Scientist: The target is the LexA repressor: MSKTSESKQMAVLRFIYERVNEKGYPPTVREIGEAVDLSSTSTVHGHISRLEKKGYIQKDPTKPRAIEVTPAGFEALGVETTPHQIPVLGTVTAGQPILAVQEATDYFPIPKELESFGGDLFMLTIRGESMINIGIMNGDQVIVRRQSSADNGDIIIAMTDENEATCKRFFKEADHYRLQPENDTMAPIILNNVSVLGKVVGLYRDMLFQ

The starting design is an antibody Fv: VH: QVQLQESGPGLVKPSETLSLTCTVSGFSIKDYFWHWVRQAPGKGLEWLGVIGHFSYANYNTPFTSRLTISVDTSKNQFSLKLSSVTAADTAVYYCARTQAWYFGHWGQGTLVTVSS VL: EIVLTQSPDFQSVTPKEKVTITCRASQSIGKMLHWYQQKPDQSPKLLIKHASTLLSGIPSRFSGSGSGTDFTLTINSLEAEDAATYYCQQNGLLTATFGQGTKLEIK

Here is the predicted structure of the unmutated complex.
Amino acid sequence: MSKTSESKQMAVLRFIYERVNEKGYPPTVREIGEAVDLSSTSTVHGHISRLEKKGYIQKDPTKPRAIEVTPAGFEALGVETTPHQIPVLGTVTAGQPILAVQEATDYFPIPKELESFGGDLFMLTIRGESMINIGIMNGDQVIVRRQSSADNGDIIIAMTDENEATCKRFFKEADHYRLQPENDTMAPIILNNVSVLGKVVGLYRDMLFQ
Amino acid sequence: QVQLQESGPGLVKPSETLSLTCTVSGFSIKDYFWHWVRQAPGKGLEWLGVIGHFSYANYNTPFTSRLTISVDTSKNQFSLKLSSVTAADTAVYYCARTQAWYFGHWGQGTLVTVSS
Amino acid sequence: EIVLTQSPDFQSVTPKEKVTITCRASQSIGKMLHWYQQKPDQSPKLLIKHASTLLSGIPSRFSGSGSGTDFTLTINSLEAEDAATYYCQQNGLLTATFGQGTKLEIK
Repeated sequence: MSKTSESKQMAVLRFIYERVNEKGYPPTVREIGEAVDLSSTSTVHGHISRLEKKGYIQKDPTKPRAIEVTPAGFEALGVETTPHQIPVLGTVTAGQPILAVQEATDYFPIPKELESFGGDLFMLTIRGESMINIGIMNGDQVIVRRQSSADNGDIIIAMTDENEATCKRFFKEADHYRLQPENDTMAPIILNNVSVLGKVVGLYRDMLFQ
Repeated sequence: QVQLQESGPGLVKPSETLSLTCTVSGFSIKDYFWHWVRQAPGKGLEWLGVIGHFSYANYNTPFTSRLTISVDTSKNQFSLKLSSVTAADTAVYYCARTQAWYFGHWGQGTLVTVSS
Repeated sequence: EIVLTQSPDFQSVTPKEKVTITCRASQSIGKMLHWYQQKPDQSPKLLIKHASTLLSGIPSRFSGSGSGTDFTLTINSLEAEDAATYYCQQNGLLTATFGQGTKLEIK
């Protein structure tokens, strides 16, 4: 293997990284060849195969032709990955303000299934029982995708017009918003205005005392 | 491609209300967080406030009594009103967008001068 | 409230030299620190997100590092077009904070 061949191999790896980082999907073999000045598709396939053997890329076993750069591949490029961890920002207490706990106090490893959201996630601790019918208990931590909108039925973190943060099921109705608890003993919150802070996409429960 | 463009009067008299509009093109104003940031001549960036799709805003503390940010989804616009202005409010005003934690898109900025 | 303090406020630099700018947060913010470049009469431009992730289209001579309270922006071989003011920034859920800025000039 010549130095020129190893240089082209790393150029292929870098181009795959840059395209996935920019567009969210890998480049085609033709695009790789054009980017690194290789006219032969068999030569490009050879570089891909060697990158895979080195452990710098891998194929998604559930999706044909889906290629991703591995942690070893990022290290070989000298690129720090996007955040491997989710900031833990604080505690949401039902019906009370989310006060000064908007700064990260801890970090949680990003679940593999949520890696595609990149740095758009944060984690909050839930206090109270407003969501017990769907299994969110006092002391649970929810993983939240940062977004300003919601669809009807989404579980969200919201800020009310009284600066109260809450975790509820979201409904937009004809002339108001309804934040629905999942608890038979609690009434819904009816609001003229709401700021959606994000959508709950995951749940973590520490079972260390079980 | 998302583009943001500030518009409004470039000159405002002291004690009056500064009013600006940001027009968003290329994407819907829904799903994102929309900010106003200003910069006095020769000074740093100063964050003013944020609004989401459902019309609730949050303001930087010094501005809570004077600042209103609003959204008009039918026009794909959001707006700033700053009341009781003084010469200290002379600045370039930027509108900007975040998805999560950083300002990925900015308007080109508009200079507003507060002068008699 | 989180305060971001940059150092230095101003630096006169020679082309091709390495430049280091620091940003200190008043309390830990993990890797939730972002860097911007602003040239005269232009809007800010995002360079680096999450302390170290370089945006596409930004030259590889720019890099970022740090976590917790101490963050660094590095320009490994300064070019003339890098003369600008640089800002660090972080967000809370409903707030944003910028550092005071660092102005770089070419000698």

How does it sit?

Colleague: Every structure and binding outcome here is a computed prediction, not a measurement. Numbering is sequential along each chain, and antibody residues are marked heavy or light. Heavy F33 lies against target R146, Q147, S148 and L197, while heavy F54 covers a patch including target F170, Y177 and V196. Heavy W101 and light L93 both meet target F122, and the light CDR1 backbone hydrogen-bonds to target Y107.

Scientist: Does the heavy F33H variant bind more tightly or more loosely than the start?

Colleague: More loosely, by prediction. No reliable pose emerges, so I can only infer that the smaller, more polar ring is a poor substitute against target R146 through S148. The start remains the incumbent, our best design so far.

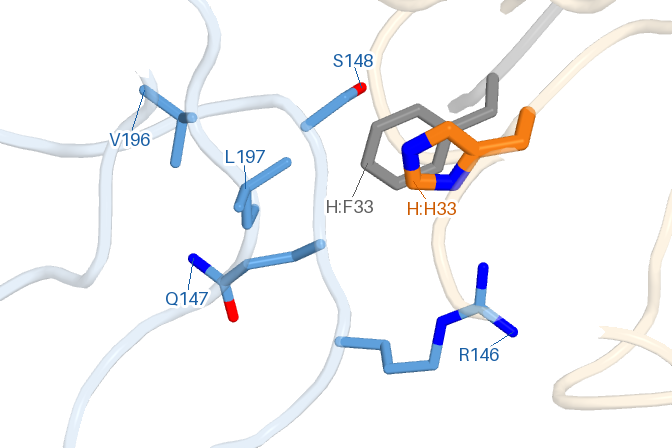
Heavy F33H is shown by target R146, Q147 and S148, with the old side chain gray, the new one orange and target residues blue. Throughout, dashed lines are the polar contacts of just the one model drawn; the text goes by what most predictions agree on, which may be fewer bonds.

Scientist: What happens to binding with heavy D31G?

Colleague: It is predicted to improve, making this variant the incumbent. Aspartate's hydrogen bond to target S149 gives way to bonds from the glycine backbone to target S148. Glycine's flexibility may let the loop settle closer.

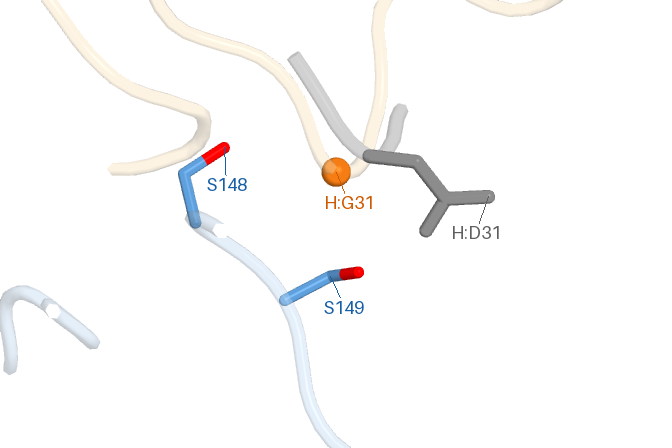
Heavy D31G is shown with target S148 and S149.

Scientist: Does heavy F54G hurt binding?

Colleague: No, the prediction is essentially neutral, and the incumbent stays. Phenylalanine rests on target Y177 and V194 through V196, whereas glycine only grazes target S148 and V194. The contacts don't explain why that loss costs so little.

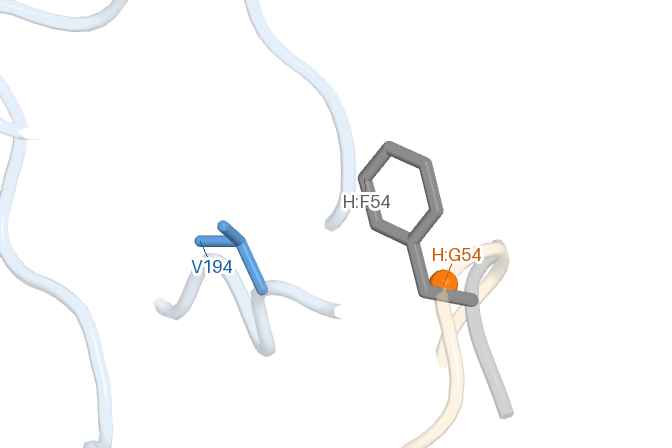
Heavy F54G appears by target V194, with the old binder laid onto the new pose.

Scientist: Does heavy H53E favour binding or disfavour it?

Colleague: The prediction favours it, so it joins the incumbent. Histidine contacts target S148; glutamate lies against both S148 and S149, though a backbone hydrogen bond goes. Elsewhere, heavy F54 and A100 gain backbone bonds to target V194 and R146 respectively, while other bonds disappear, so the benefit may be indirect.

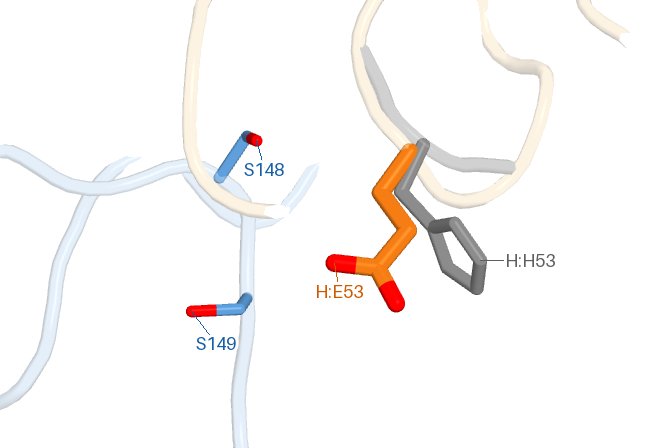
Heavy H53E appears by target S148 and S149, with the old binder laid onto the new pose.

Scientist: How do heavy F33Q and E53H with light G30W and K31Y affect recognition?

Colleague: Predicted recognition suffers greatly, and none is kept. The incumbent uses those heavy positions around target S148, and the light ones for backbone bonds to target A104 and Y107. The variant has no dependable pose, and no single replacement can be blamed.

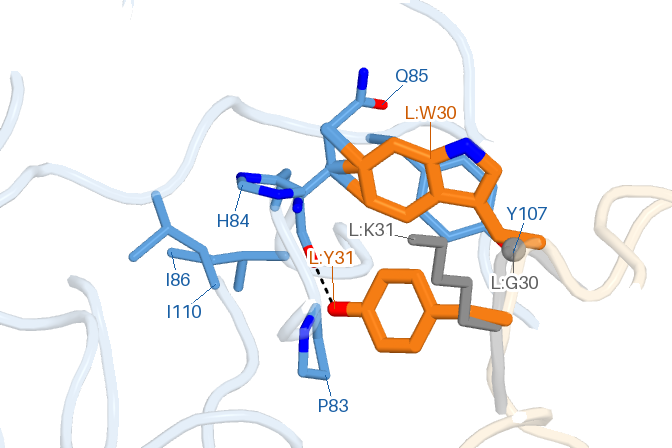
Light G30W and K31Y appear by target Q85 and Y107, with the old binder laid onto the new pose.

Scientist: Is binding tighter or looser with heavy Y56P and Q99E plus light I29V and L55E?

Colleague: Neither; modelled binding is about the same, so the incumbent stands. Proline gives up tyrosine's packing against target M159 and its hydrogen bond to target N163. A backbone bond to target V194 passes from heavy F54 to heavy S55, perhaps compensating. The other three positions have little contact to lose.

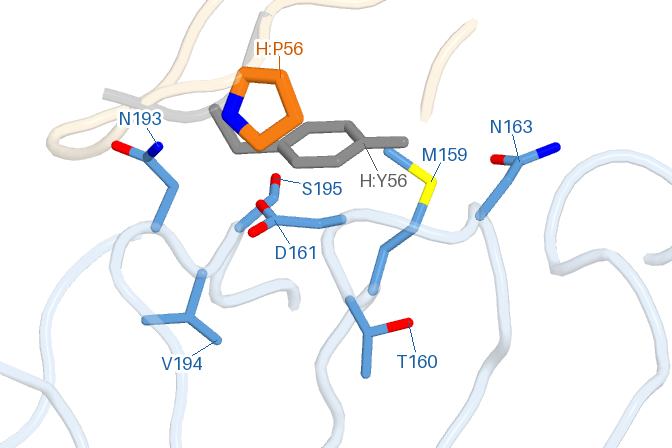
Heavy Y56P is shown with target M159, N163 and V194.

Scientist: What happens when the binder carries heavy F54D?

Colleague: Binding is expected to deteriorate, so the incumbent keeps phenylalanine. Aspartate gains a salt bridge to target K172 and backbone bonds to target S148 and V196, but loses target F170, Y177 and V194. In this setting, the new bonds may not repay the cost of partly burying a charge.

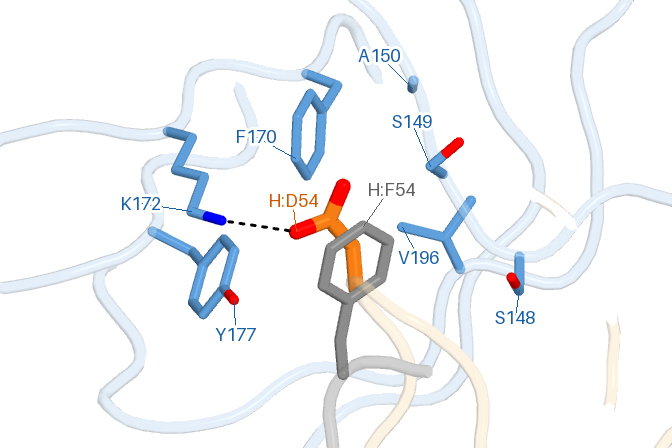
Heavy F54D is shown with target F170, K172 and Y177.

Scientist: Does combining heavy S55G and Y102F with light S56L and G92P hurt?

Colleague: No, it computes as essentially neutral, leaving the incumbent unchanged. Heavy 102 loses its hydrogen bond to target E80, and light 56 its bonds to target E75, while the proline settles against target Q102. Those bonds may be worth little, or the changes may cancel.

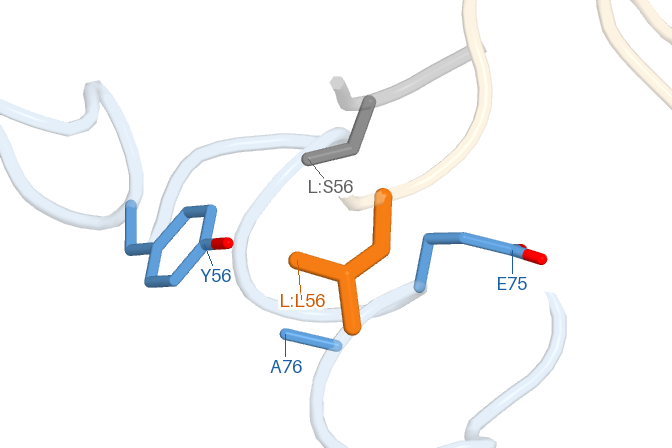
Light S56L is shown with target Y56, E75 and A76.

Scientist: Does heavy Q99E alone favour binding or disfavour it?

Colleague: Neither, it seems from the prediction, and it isn't kept. Glutamine only brushes target E80; glutamate has no lasting contact, and the pose shifts. This side chain probably contributes little.

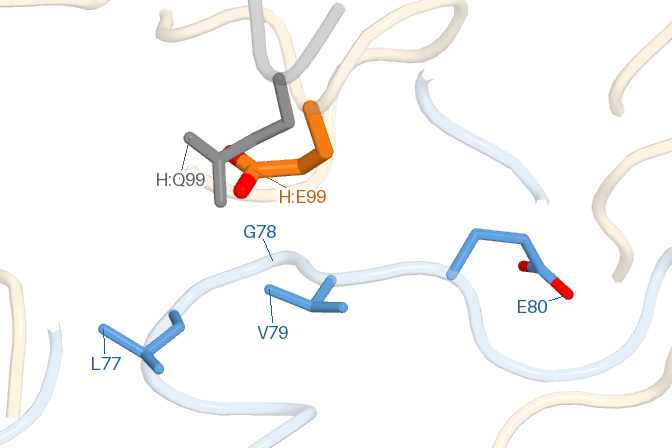
Heavy Q99E is shown with target V79 and E80.

Scientist: What is the effect on recognition of heavy Y32E, F54D and S55V with light K31R?

Colleague: Predicted recognition improves, and all four enter the incumbent. Heavy D54 again bridges to target K172 and bonds to the backbone of target S148 and V196. Now it also retains packing against target F170 and hydrogen-bonds to target Y177 and the A150 backbone. Heavy 55 goes from marginal contact to resting on target S148, and heavy 32 keeps its backbone bond there. Light R31 keeps the backbone bond to target Y107, adds packing against it, and hydrogen-bonds to target Q85.

Since heavy F54D alone fares worse, context matters. Its charge may be better satisfied here, but no one replacement earns the credit.

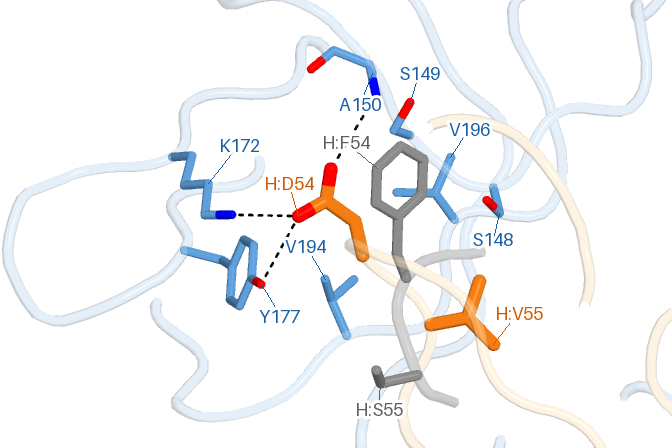
Heavy F54D and S55V are shown with target S148, A150, K172 and Y177.

Scientist: Does the light I29V variant bind more tightly or more loosely than that incumbent?

Colleague: Neither; it is expected to bind about as well, so isoleucine stays. Isoleucine skims target A104 and Y107, and valine only A104, so the missing carbon probably does little at the interface.

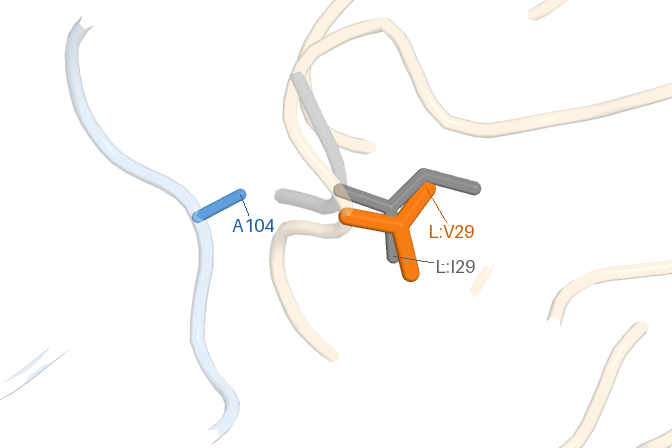
Light I29V is shown with target A104.

Scientist: What happens with heavy F33W?

Colleague: Predicted binding deteriorates sharply, and the incumbent holds. Tryptophan keeps phenylalanine's contacts with target R146 through S148 and adds target V196 and L197, but heavy D54 loses contacts with target S148 through A150. The larger ring may disturb the neighbouring loop's fit. Taken with heavy F33H, this suggests a site suited to phenylalanine's size and nonpolar face.

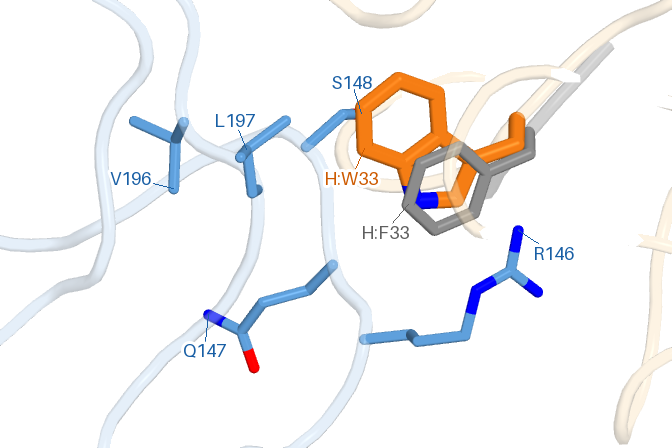
Heavy F33W appears by target R146, S148 and L197, with the old binder laid onto the new pose.

Scientist: Does heavy E53R hurt binding?

Colleague: Yes, modelled binding suffers badly, so glutamate stays. Arginine trades packing against target S149 for a backbone bond to target S148, and heavy D54 loses those same contacts. With glutamate also outperforming histidine, this region near target K172 may prefer negative charge, although heavy E53 makes no salt bridge.

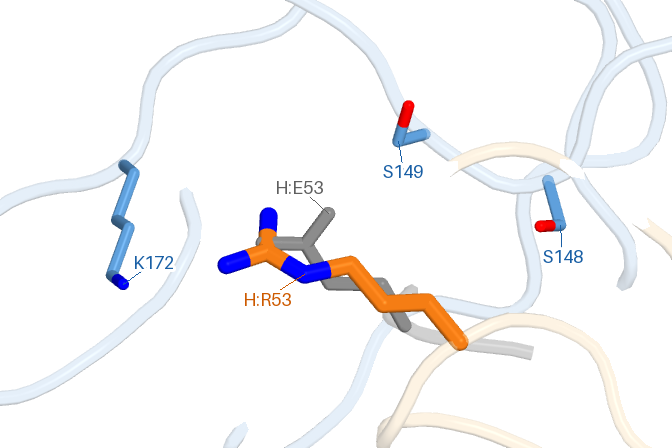
Heavy E53R is shown with target S148, S149 and K172.

Scientist: Does heavy D54W favour binding or disfavour it?

Colleague: Neither, by prediction, and aspartate stays. Its polar network gives way to tryptophan packing against target S148, S195 and L197, with a hydrogen bond to the target V196 backbone. Packing may compensate, which cautions against blaming the previous two outcomes solely on lost heavy D54 contacts.

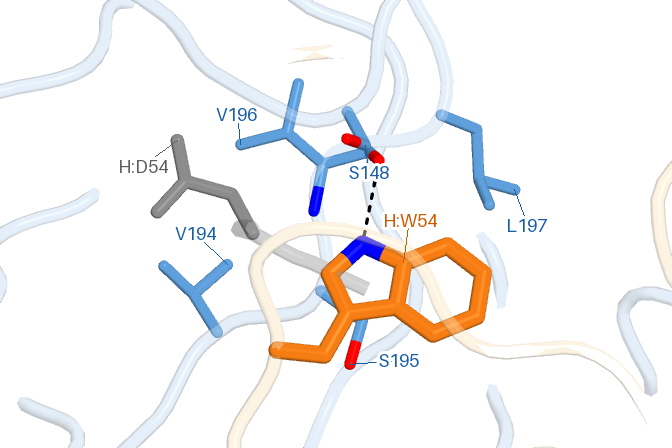
Heavy D54W appears by target S148, V196 and L197, with the old binder laid onto the new pose.

Scientist: How does recognition respond to heavy Y56H and W101P with light S28D and R31Y?

Colleague: It is predicted to suffer greatly, so the incumbent remains. Proline removes tryptophan's packing against target F122 and R146 and its hydrogen bond to target G119. Light 28 loses its bond to target A104, and the pose shifts. Heavy H56 preserves tyrosine's contacts, and light Y31 still reaches target Q85 and Y107. Losing tryptophan is a plausible cause, but it isn't isolated.

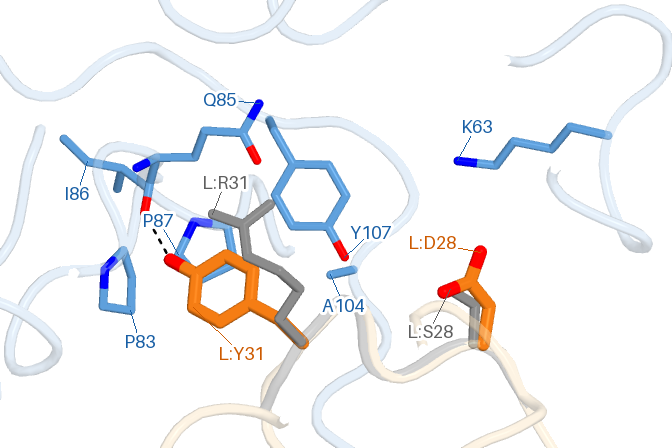
Light R31Y and S28D appear by target Q85, A104 and Y107, with the old binder laid onto the new pose.

Scientist: Is binding tighter or looser with heavy F33Y, D54I and A100K plus light S28H?

Colleague: Far looser, as modelled, and none is kept. The replacements alter the ring against target R146, the charge paired with target K172, the small residue against target G119 and the serine bonded to target A104. Without a trustworthy pose, contacts can't explain the outcome.

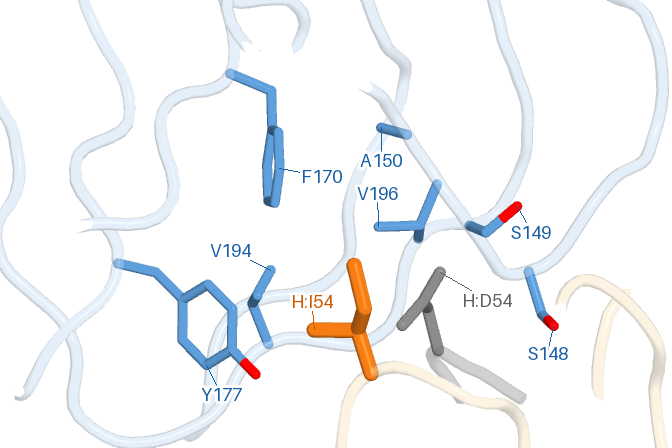
Heavy D54I is shown with target F170, Y177 and V196.

Scientist: Which design is best overall?

Colleague: The incumbent with heavy D31G, Y32E, H53E, F54D and S55V and light K31R. It is predicted to bind far better than the start, with moderate confidence in its interface. Its sequence is: VH: QVQLQESGPGLVKPSETLSLTCTVSGFSIKGEFWHWVRQAPGKGLEWLGVIGEDVYANYNTPFTSRLTISVDTSKNQFSLKLSSVTAADTAVYYCARTQAWYFGHWGQGTLVTVSS VL: EIVLTQSPDFQSVTPKEKVTITCRASQSIGRMLHWYQQKPDQSPKLLIKHASTLLSGIPSRFSGSGSGTDFTLTINSLEAEDAATYYCQQNGLLTATFGQGTKLEIK

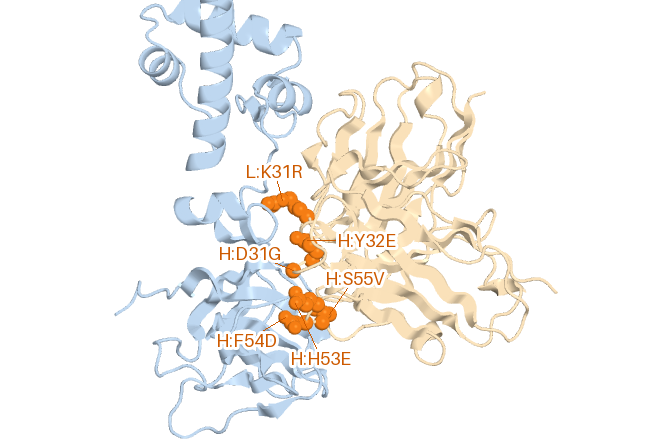
The whole final complex shows the target in pale blue, the binder in pale orange and side chains differing from the start as orange spheres.

Scientist: So what does this target want from a binder?

Colleague: The predictions favour a close fit around target R146 through S149: phenylalanine at heavy 33, glycine at heavy 31 and glutamate at heavy 53. Heavy 54 admits quite different side chains, with aspartate towards target K172 favoured only alongside heavy E32, heavy V55 and light R31. Heavy W101 and light L93 supply hydrophobic packing at target F122, and light R31 meets target Q85 and Y107, though none is varied alone.

The predictions argue against histidine or tryptophan at heavy 33 and arginine at heavy 53, and suggest little gain from conservative replacements at fringe positions such as light 29 and heavy 99.